Biochemist: The target is S-adenosyl-L-homocysteine hydrolase from Sphingomonadales: MLSATPAAAQTEVESATQLRRLDMMLMVTSLRCRFGSDNFQAGYEAFKRRHAATLRTAAEQALADMTRRMGRKSAIHAFDRLSTGMANSYGLGHPQLGCAELKQAAEHLLTIDGRPALVAAANSLLDGGDGATLLAQR

The starting minibinder is: NEDELFYMDYVLQYLKLRSEFLGEESEDDIDIDEIEEISEIDDEEEFLKKIRKFFRKNRDVVRRIYEEEEEEEDDGGSSFLVFVLRKILELIE

Predicted structure:
Amino acid sequence: MLSATPAAAQTEVESATQLRRLDMMLMVTSLRCRFGSDNFQAGYEAFKRRHAATLRTAAEQALADMTRRMGRKSAIHAFDRLSTGMANSYGLGHPQLGCAELKQAAEHLLTIDGRPALVAAANSLLDGGDGATLLAQR
Amino acid sequence: NEDELFYMDYVLQYLKLRSEFLGEESEDDIDIDEIEEISEIDDEEEFLKKIRKFFRKNRDVVRRIYEEEEEEEDDGGSSFLVFVLRKILELIE
Repeated sequence: MLSATPAAAQTEVESATQLRRLDMMLMVTSLRCRFGSDNFQAGYEAFKRRHAATLRTAAEQALADMTRRMGRKSAIHAFDRLSTGMANSYGLGHPQLGCAELKQAAEHLLTIDGRPALVAAANSLLDGGDGATLLAQR
Repeated sequence: NEDELFYMDYVLQYLKLRSEFLGEESEDDIDIDEIEEISEIDDEEEFLKKIRKFFRKNRDVVRRIYEEEEEEEDDGGSSFLVFVLRKILELIE
């Protein structure tokens, strides 16, 4: 039995949220590492540039979903709070990766093509993962 | 110290993201080009000099955001951002 279900739309929003979280995590951790020996500010900026269209589309999808549920005015506020909360959750750094590993991860992300692969990389880095597949170590 | 540098850098980037998201209607006093210039500074002493001057110039905006975020902390708002904003306001006193 094949049917179109809300699950497909929810998966798209969930993927958009993970891409937003990846961006916020890299932004904050790059700031923490800026004045150390593993500064990856250039790597983060390259990541943003490389995936600019994908990240923008994901943010627009998340905002559009919120707009449908609560109206545009409330959605803008909610999306700002969501993004800020994601950034703040990394204010003390990544729970498993240090600056050297994050620098490697940012460099590898430049080689990734397409949204599904970028989402898979985000899941490896964000969901309690140590980035092992992405970093090709061990 | 490195924590203070990170707090300033964090709030600087937060202001940029906020301005980009809200567009021209909210933060007319925040100079995005200046934020980008400070963000490119590699020398720690020059960075500190420029970013302290930036926050002193924009103190009213920083304080307004701090007060808004502190109010929302009671409703489950961000405690890290409130903490960092408070530290910035103390450092530029």

How does it sit?

Structural biologist: Its first helix lies across target V28, L31 and R34. Binder helices 2 and 3 meet target R34 and F35, binder E69 and E72 pair with target R81, and helix 4 reaches target N88 and G91. All structures and outcomes here are computed predictions, with no experimental confirmation.

Biochemist: Take I41->D. This binder loop residue hydrogen-bonds through its backbone to target R34.

Structural biologist: It ranks worse, with no reliable placement on the target. Aspartate has the same backbone, so perhaps the loop needs isoleucine's hydrophobic bulk to hold its shape.

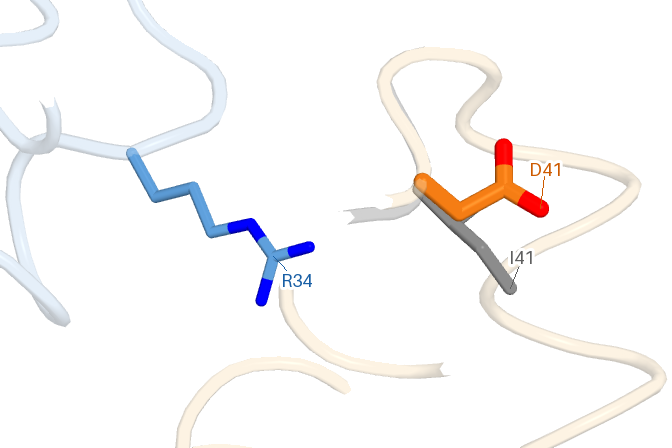
I41->D near target R34, laid onto the earlier pose, with the old side chain gray, the new orange and target residues blue. Throughout, dashed lines are the polar contacts of just the one model drawn; some don't hold up in repeat predictions, and the text doesn't count them.

Biochemist: What about D9->G? In helix 1, the aspartate rests against target L31 and R34 and forms a salt bridge with the latter.

Structural biologist: The ranking holds level. Glycine only grazes L31, but binder Q13 and L22 pick up target M27 and I76, and binder E25 pairs with target R72, possibly offsetting the lost bridge.

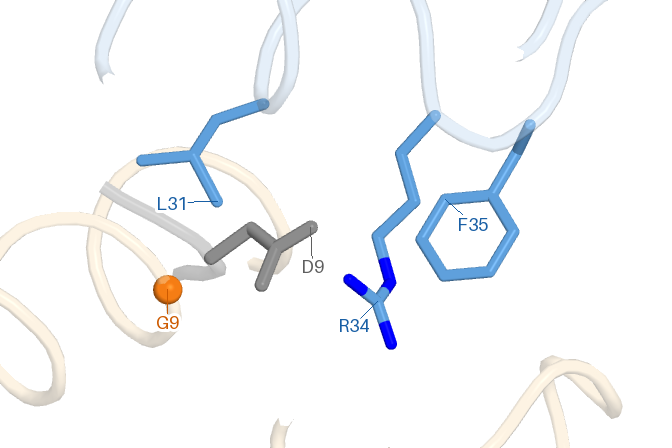
D9->G beside target L31, R34 and F35.

Biochemist: And S39->L, in helix 2, where the backbone bonds to target R34?

Structural biologist: That ranks worse, and the pose becomes uncertain. A bulky, greasy side chain may disturb this polar backbone contact.

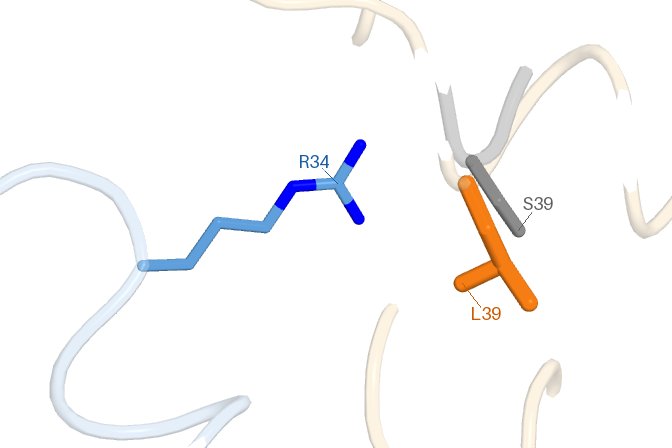
S39->L beside target R34.

Biochemist: F6->H changes a helix 1 ring nestled against target V28, L31, R32 and G91.

Structural biologist: It ranks worse, without a dependable binding pose. Histidine is probably too polar for this largely hydrophobic patch.

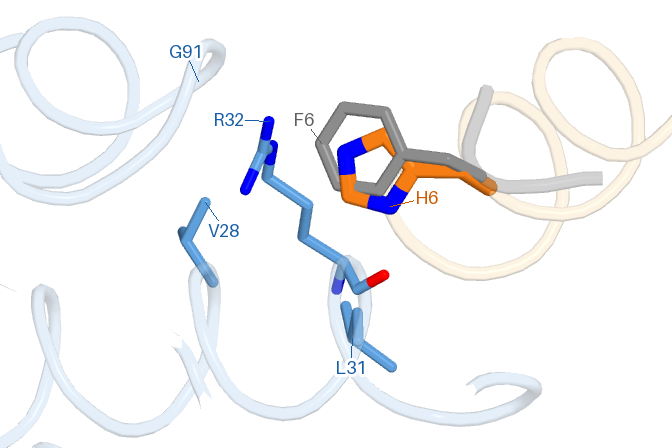
F6->H among target V28, L31, R32 and G91.

Biochemist: How does F80->H fare? That helix 4 ring lies on target N88 and G91.

Structural biologist: Worse than the incumbent, with no trustworthy pose. Glycine leaves the target backbone exposed, and a broad nonpolar ring plausibly covers it better.

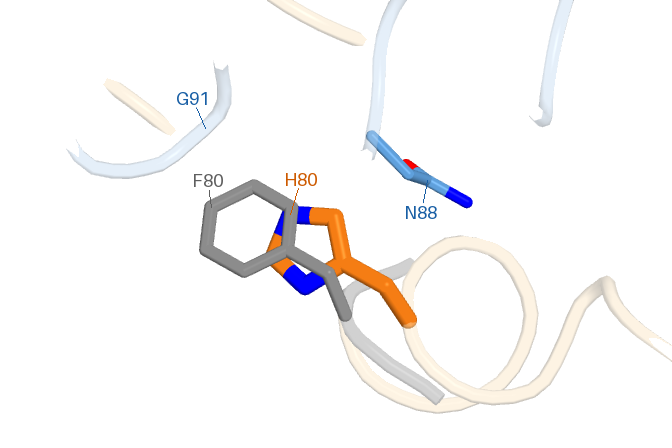
F80->H beside target N88 and G91.

Biochemist: S78->N alters a loop serine that just brushes target R81 and T84.

Structural biologist: The ranking hardly moves. Asparagine settles against T84, binder Y14 bonds to target D80 and binder L22 meets target I76, while binder D9 loses packing against target R34. These shifts seem to matter little overall.

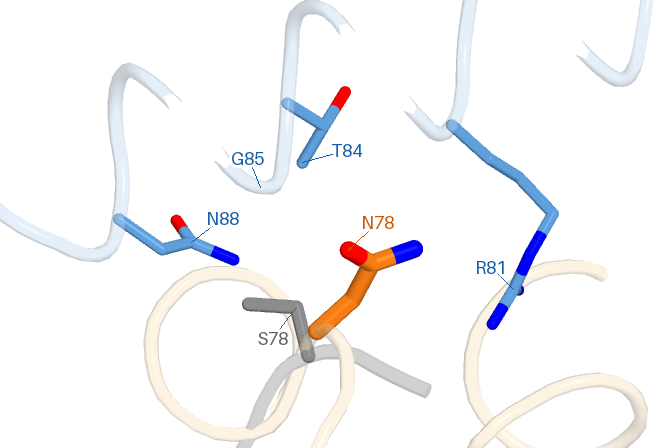
S78->N near target R81, T84, G85 and N88.

Biochemist: What of F47->H, in helix 3, where the ring leans on target R34 and F35?

Structural biologist: It ranks about the same. Histidine leaves F35 but stays against R34 and hydrogen-bonds to it. Binder S39 loses its bond to R34, while binder R18 pairs with target D80, among other shifts. Gains and losses may cancel.

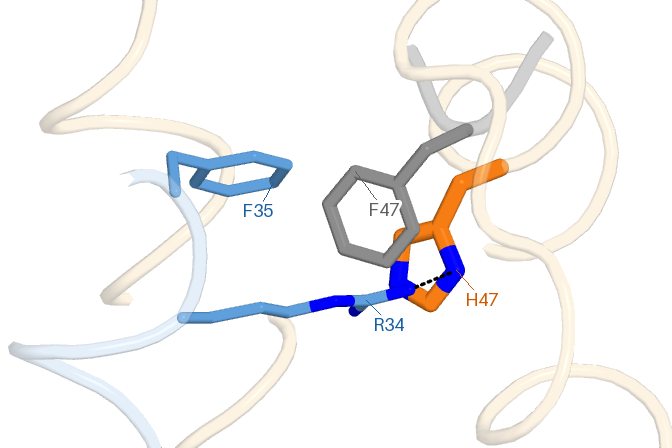
F47->H beside target R34 and F35.

Biochemist: Y14->E replaces a helix 1 tyrosine in faint contact with target T84.

Structural biologist: No real change in rank. Glutamate finds no lasting partner, suggesting the tyrosine contributes little in this pose.

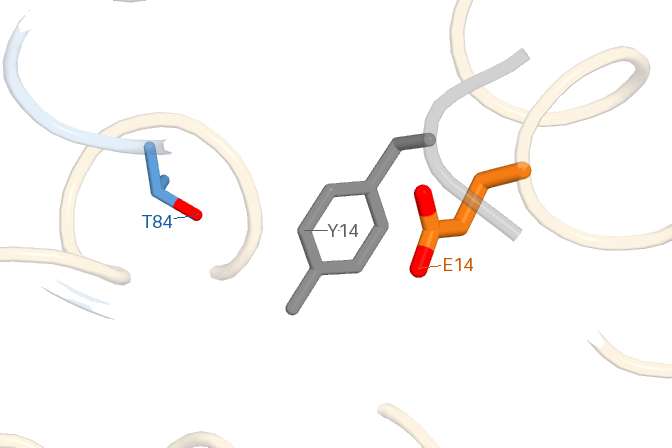
Y14->E near target T84.

Biochemist: And E73->S, at a binder loop position with no persistent target contact?

Structural biologist: Essentially a tie. Serine skims target R81, binder F21 meets target L63 and binder E72 bonds to target H77, apparently to little effect.

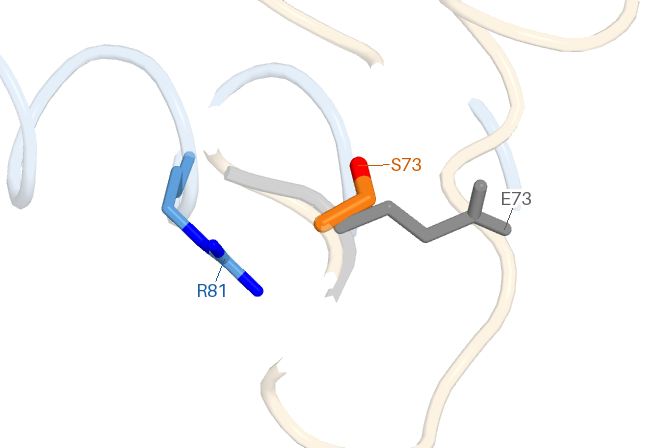
E73->S near target R81, with the old binder laid onto the new pose.

Biochemist: F6->K returns to the ring against target V28, L31, R32 and G91.

Structural biologist: This ranks far worse, and no convincing pose emerges. Lysine would bring positive charge onto a greasy patch beside R32. Together with histidine, it suggests a need for nonpolar bulk.

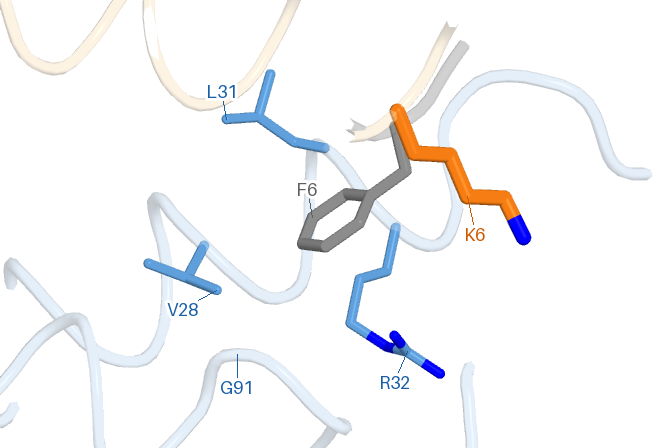
F6->K among target V28, L31, R32 and G91.

Biochemist: What about S78->I, at the serine grazing target R81 and T84?

Structural biologist: It ranks level. Isoleucine makes no stable contact, and binder D9 again loses packing against target R34. The position seems peripheral, tolerating polar and nonpolar residues.

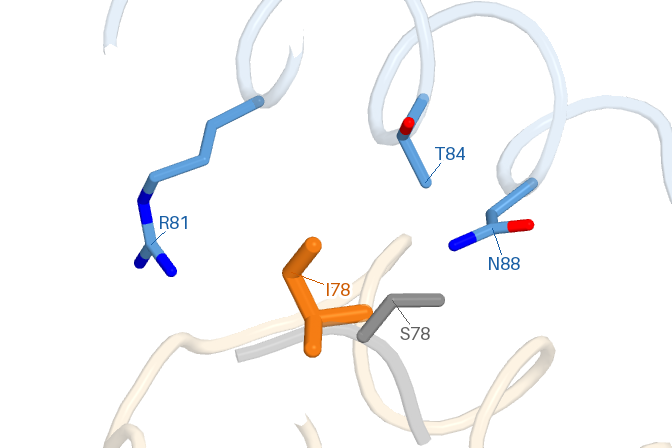
S78->I near target R81, T84 and N88.

Biochemist: F21->E changes a helix 1 ring that rests on target F79.

Structural biologist: It ranks far better and becomes the incumbent. Glutamate still lies against F79, and adds a salt bridge to target R20 and a hydrogen bond to target S83. It also presses against the like-charged target D80, but its new polar partners probably outweigh that repulsion. Nearby, binder L22 meets target H77, and binder E25 meets target K73 and I76.

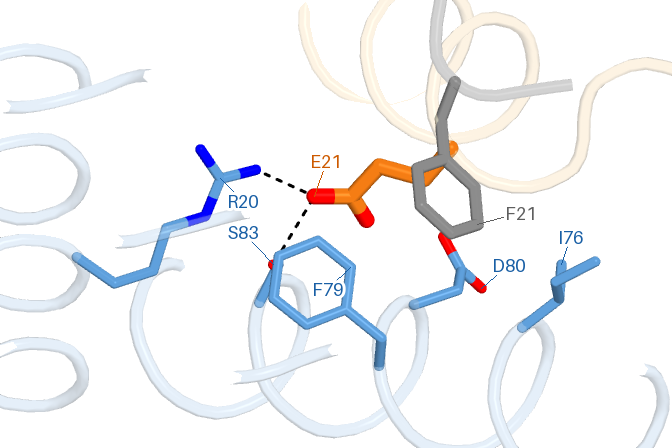
F21->E among target R20, I76, F79, D80 and S83.

Biochemist: With E21 kept, what does Y14->M do? The tyrosine now sits against target T84.

Structural biologist: It ranks better, so it is carried forward too. Methionine contacts both T84 and target A87. Binder Y10 gains a hydrogen bond to A87's backbone, and the backbone of binder L81 gains one to target N88. A flexible nonpolar chain may fit these small residues more snugly than tyrosine or charged glutamate.

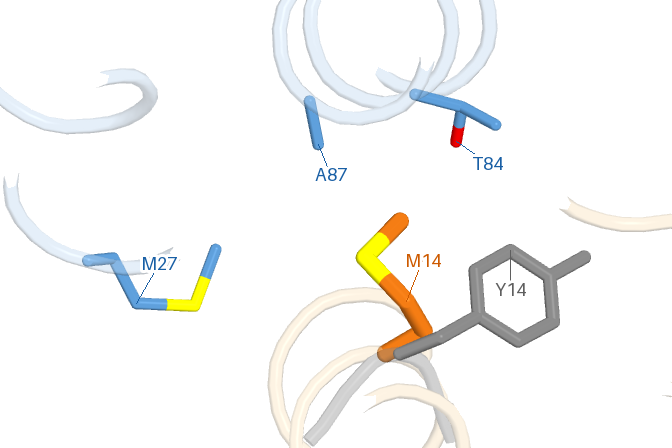
Y14->M near target M27, T84 and A87.

Biochemist: How about F80->H on this incumbent, where the ring still covers target N88 and G91?

Structural biologist: Here it ranks far worse. Histidine gives up both and merely brushes target L92. Despite new contacts elsewhere, binder Y10 loses its bond to target A87, and binder E21 slips off target F79. The phenylalanine appears to help seat the whole binder.

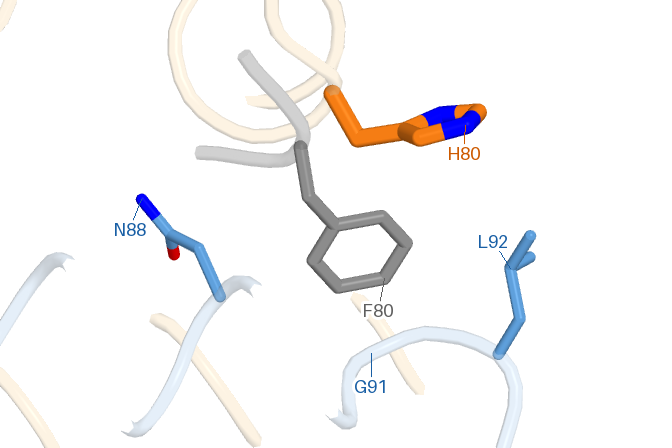
F80->H near target N88, G91 and L92.

Biochemist: D3->E lengthens a helix 1 side chain with no regular target contact.

Structural biologist: The rank is effectively unchanged. Glutamate keeps the charge and finds no steady partner either.

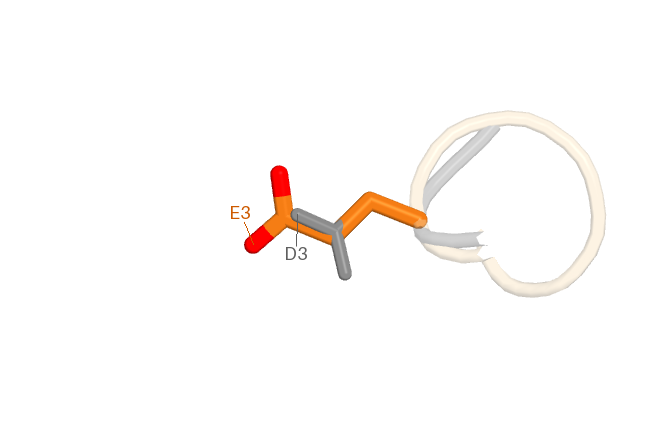
D3->E, with no target residue close enough to draw.

Biochemist: And E69->P, in helix 3, where glutamate pairs with target R81?

Structural biologist: It ranks far worse. Proline makes no lasting contact, and binder E72 loses its bridge to R81 too. The new bonds from binder Y10 and L81 vanish, though binder G77 gains one to target N88. Proline both removes the charge and likely distorts the helix, and this trial cannot separate those effects.

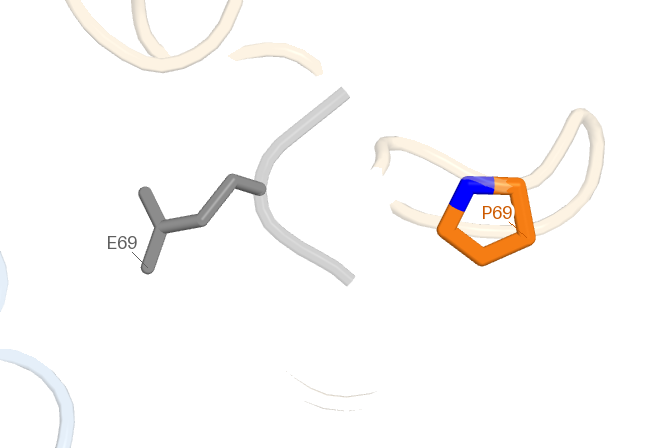
E69->P, with the old binder laid onto the new pose and no target residue close enough to draw.

Biochemist: E44->Q neutralizes a helix 3 residue lying against target F35.

Structural biologist: It ranks alongside the incumbent. Glutamine keeps that contact, so shape probably matters more than charge.

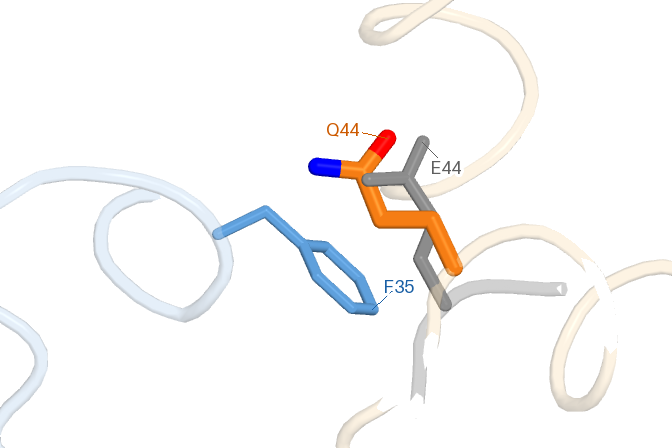
E44->Q beside target F35.

Biochemist: What about F47->Y, adding a hydroxyl to the ring on target R34 and F35?

Structural biologist: That ranks worse. Tyrosine leaves F35 and only grazes R34. Despite gains at target I76 and D80, binder S39 loses its bond to R34, binder E44 leaves F35, and binder F6 leaves target G91. Since the smaller histidine is tolerated on the starting design, crowding seems likelier than polarity as the cause.

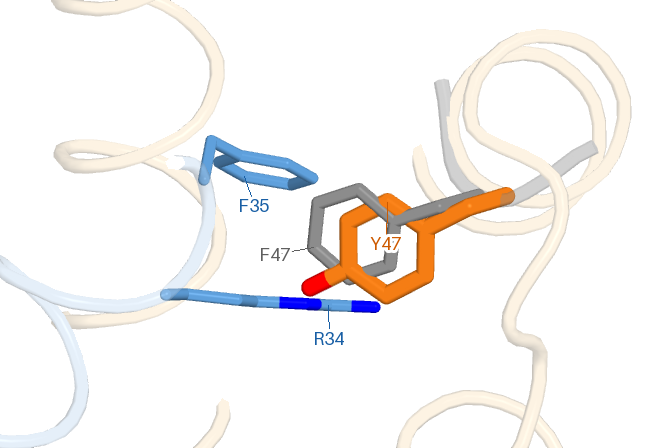
F47->Y beside target R34 and F35.

Biochemist: Which design comes out on top?

Structural biologist: The one carrying F21->E + Y14->M, which ranks far better than the start and has a confidently predicted interface: NEDELFYMDYVLQMLKLRSEELGEESEDDIDIDEIEEISEIDDEEEFLKKIRKFFRKNRDVVRRIYEEEEEEEDDGGSSFLVFVLRKILELIE

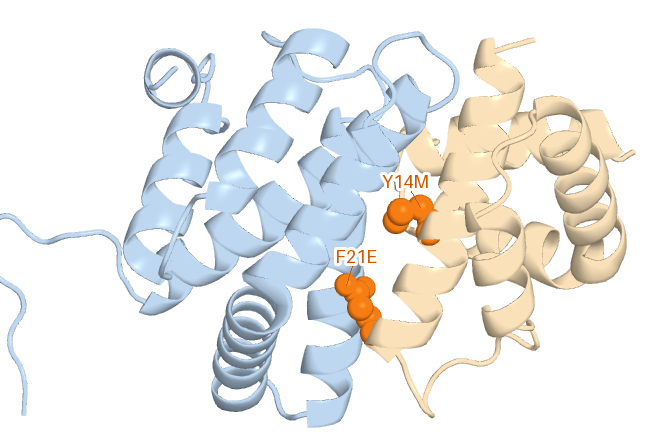
The final complex, target pale blue and binder pale orange, with the side chains changed by F21->E + Y14->M as orange spheres.

Biochemist: So what does this target want from a binder?

Structural biologist: The predictions favor nonpolar rings at binder positions 6 and 80, covering the target's V28 and L31 patch and its surface at N88 and G91. They favor glutamate at binder 21, reaching target R20 and S83, and a flexible hydrophobic chain at binder 14, against target T84 and A87. They also favor keeping binder S39 and I41, whose backbones engage target R34, and binder E69, which joins E72 in pairing with target R81.

On the binder, positions 3, 9, 44, 73 and 78 tolerate the mutations tried. The changes to avoid are polar or charged replacements at 6, histidine at 80, leucine at 39, aspartate at 41, a larger ring at 47 and proline at 69.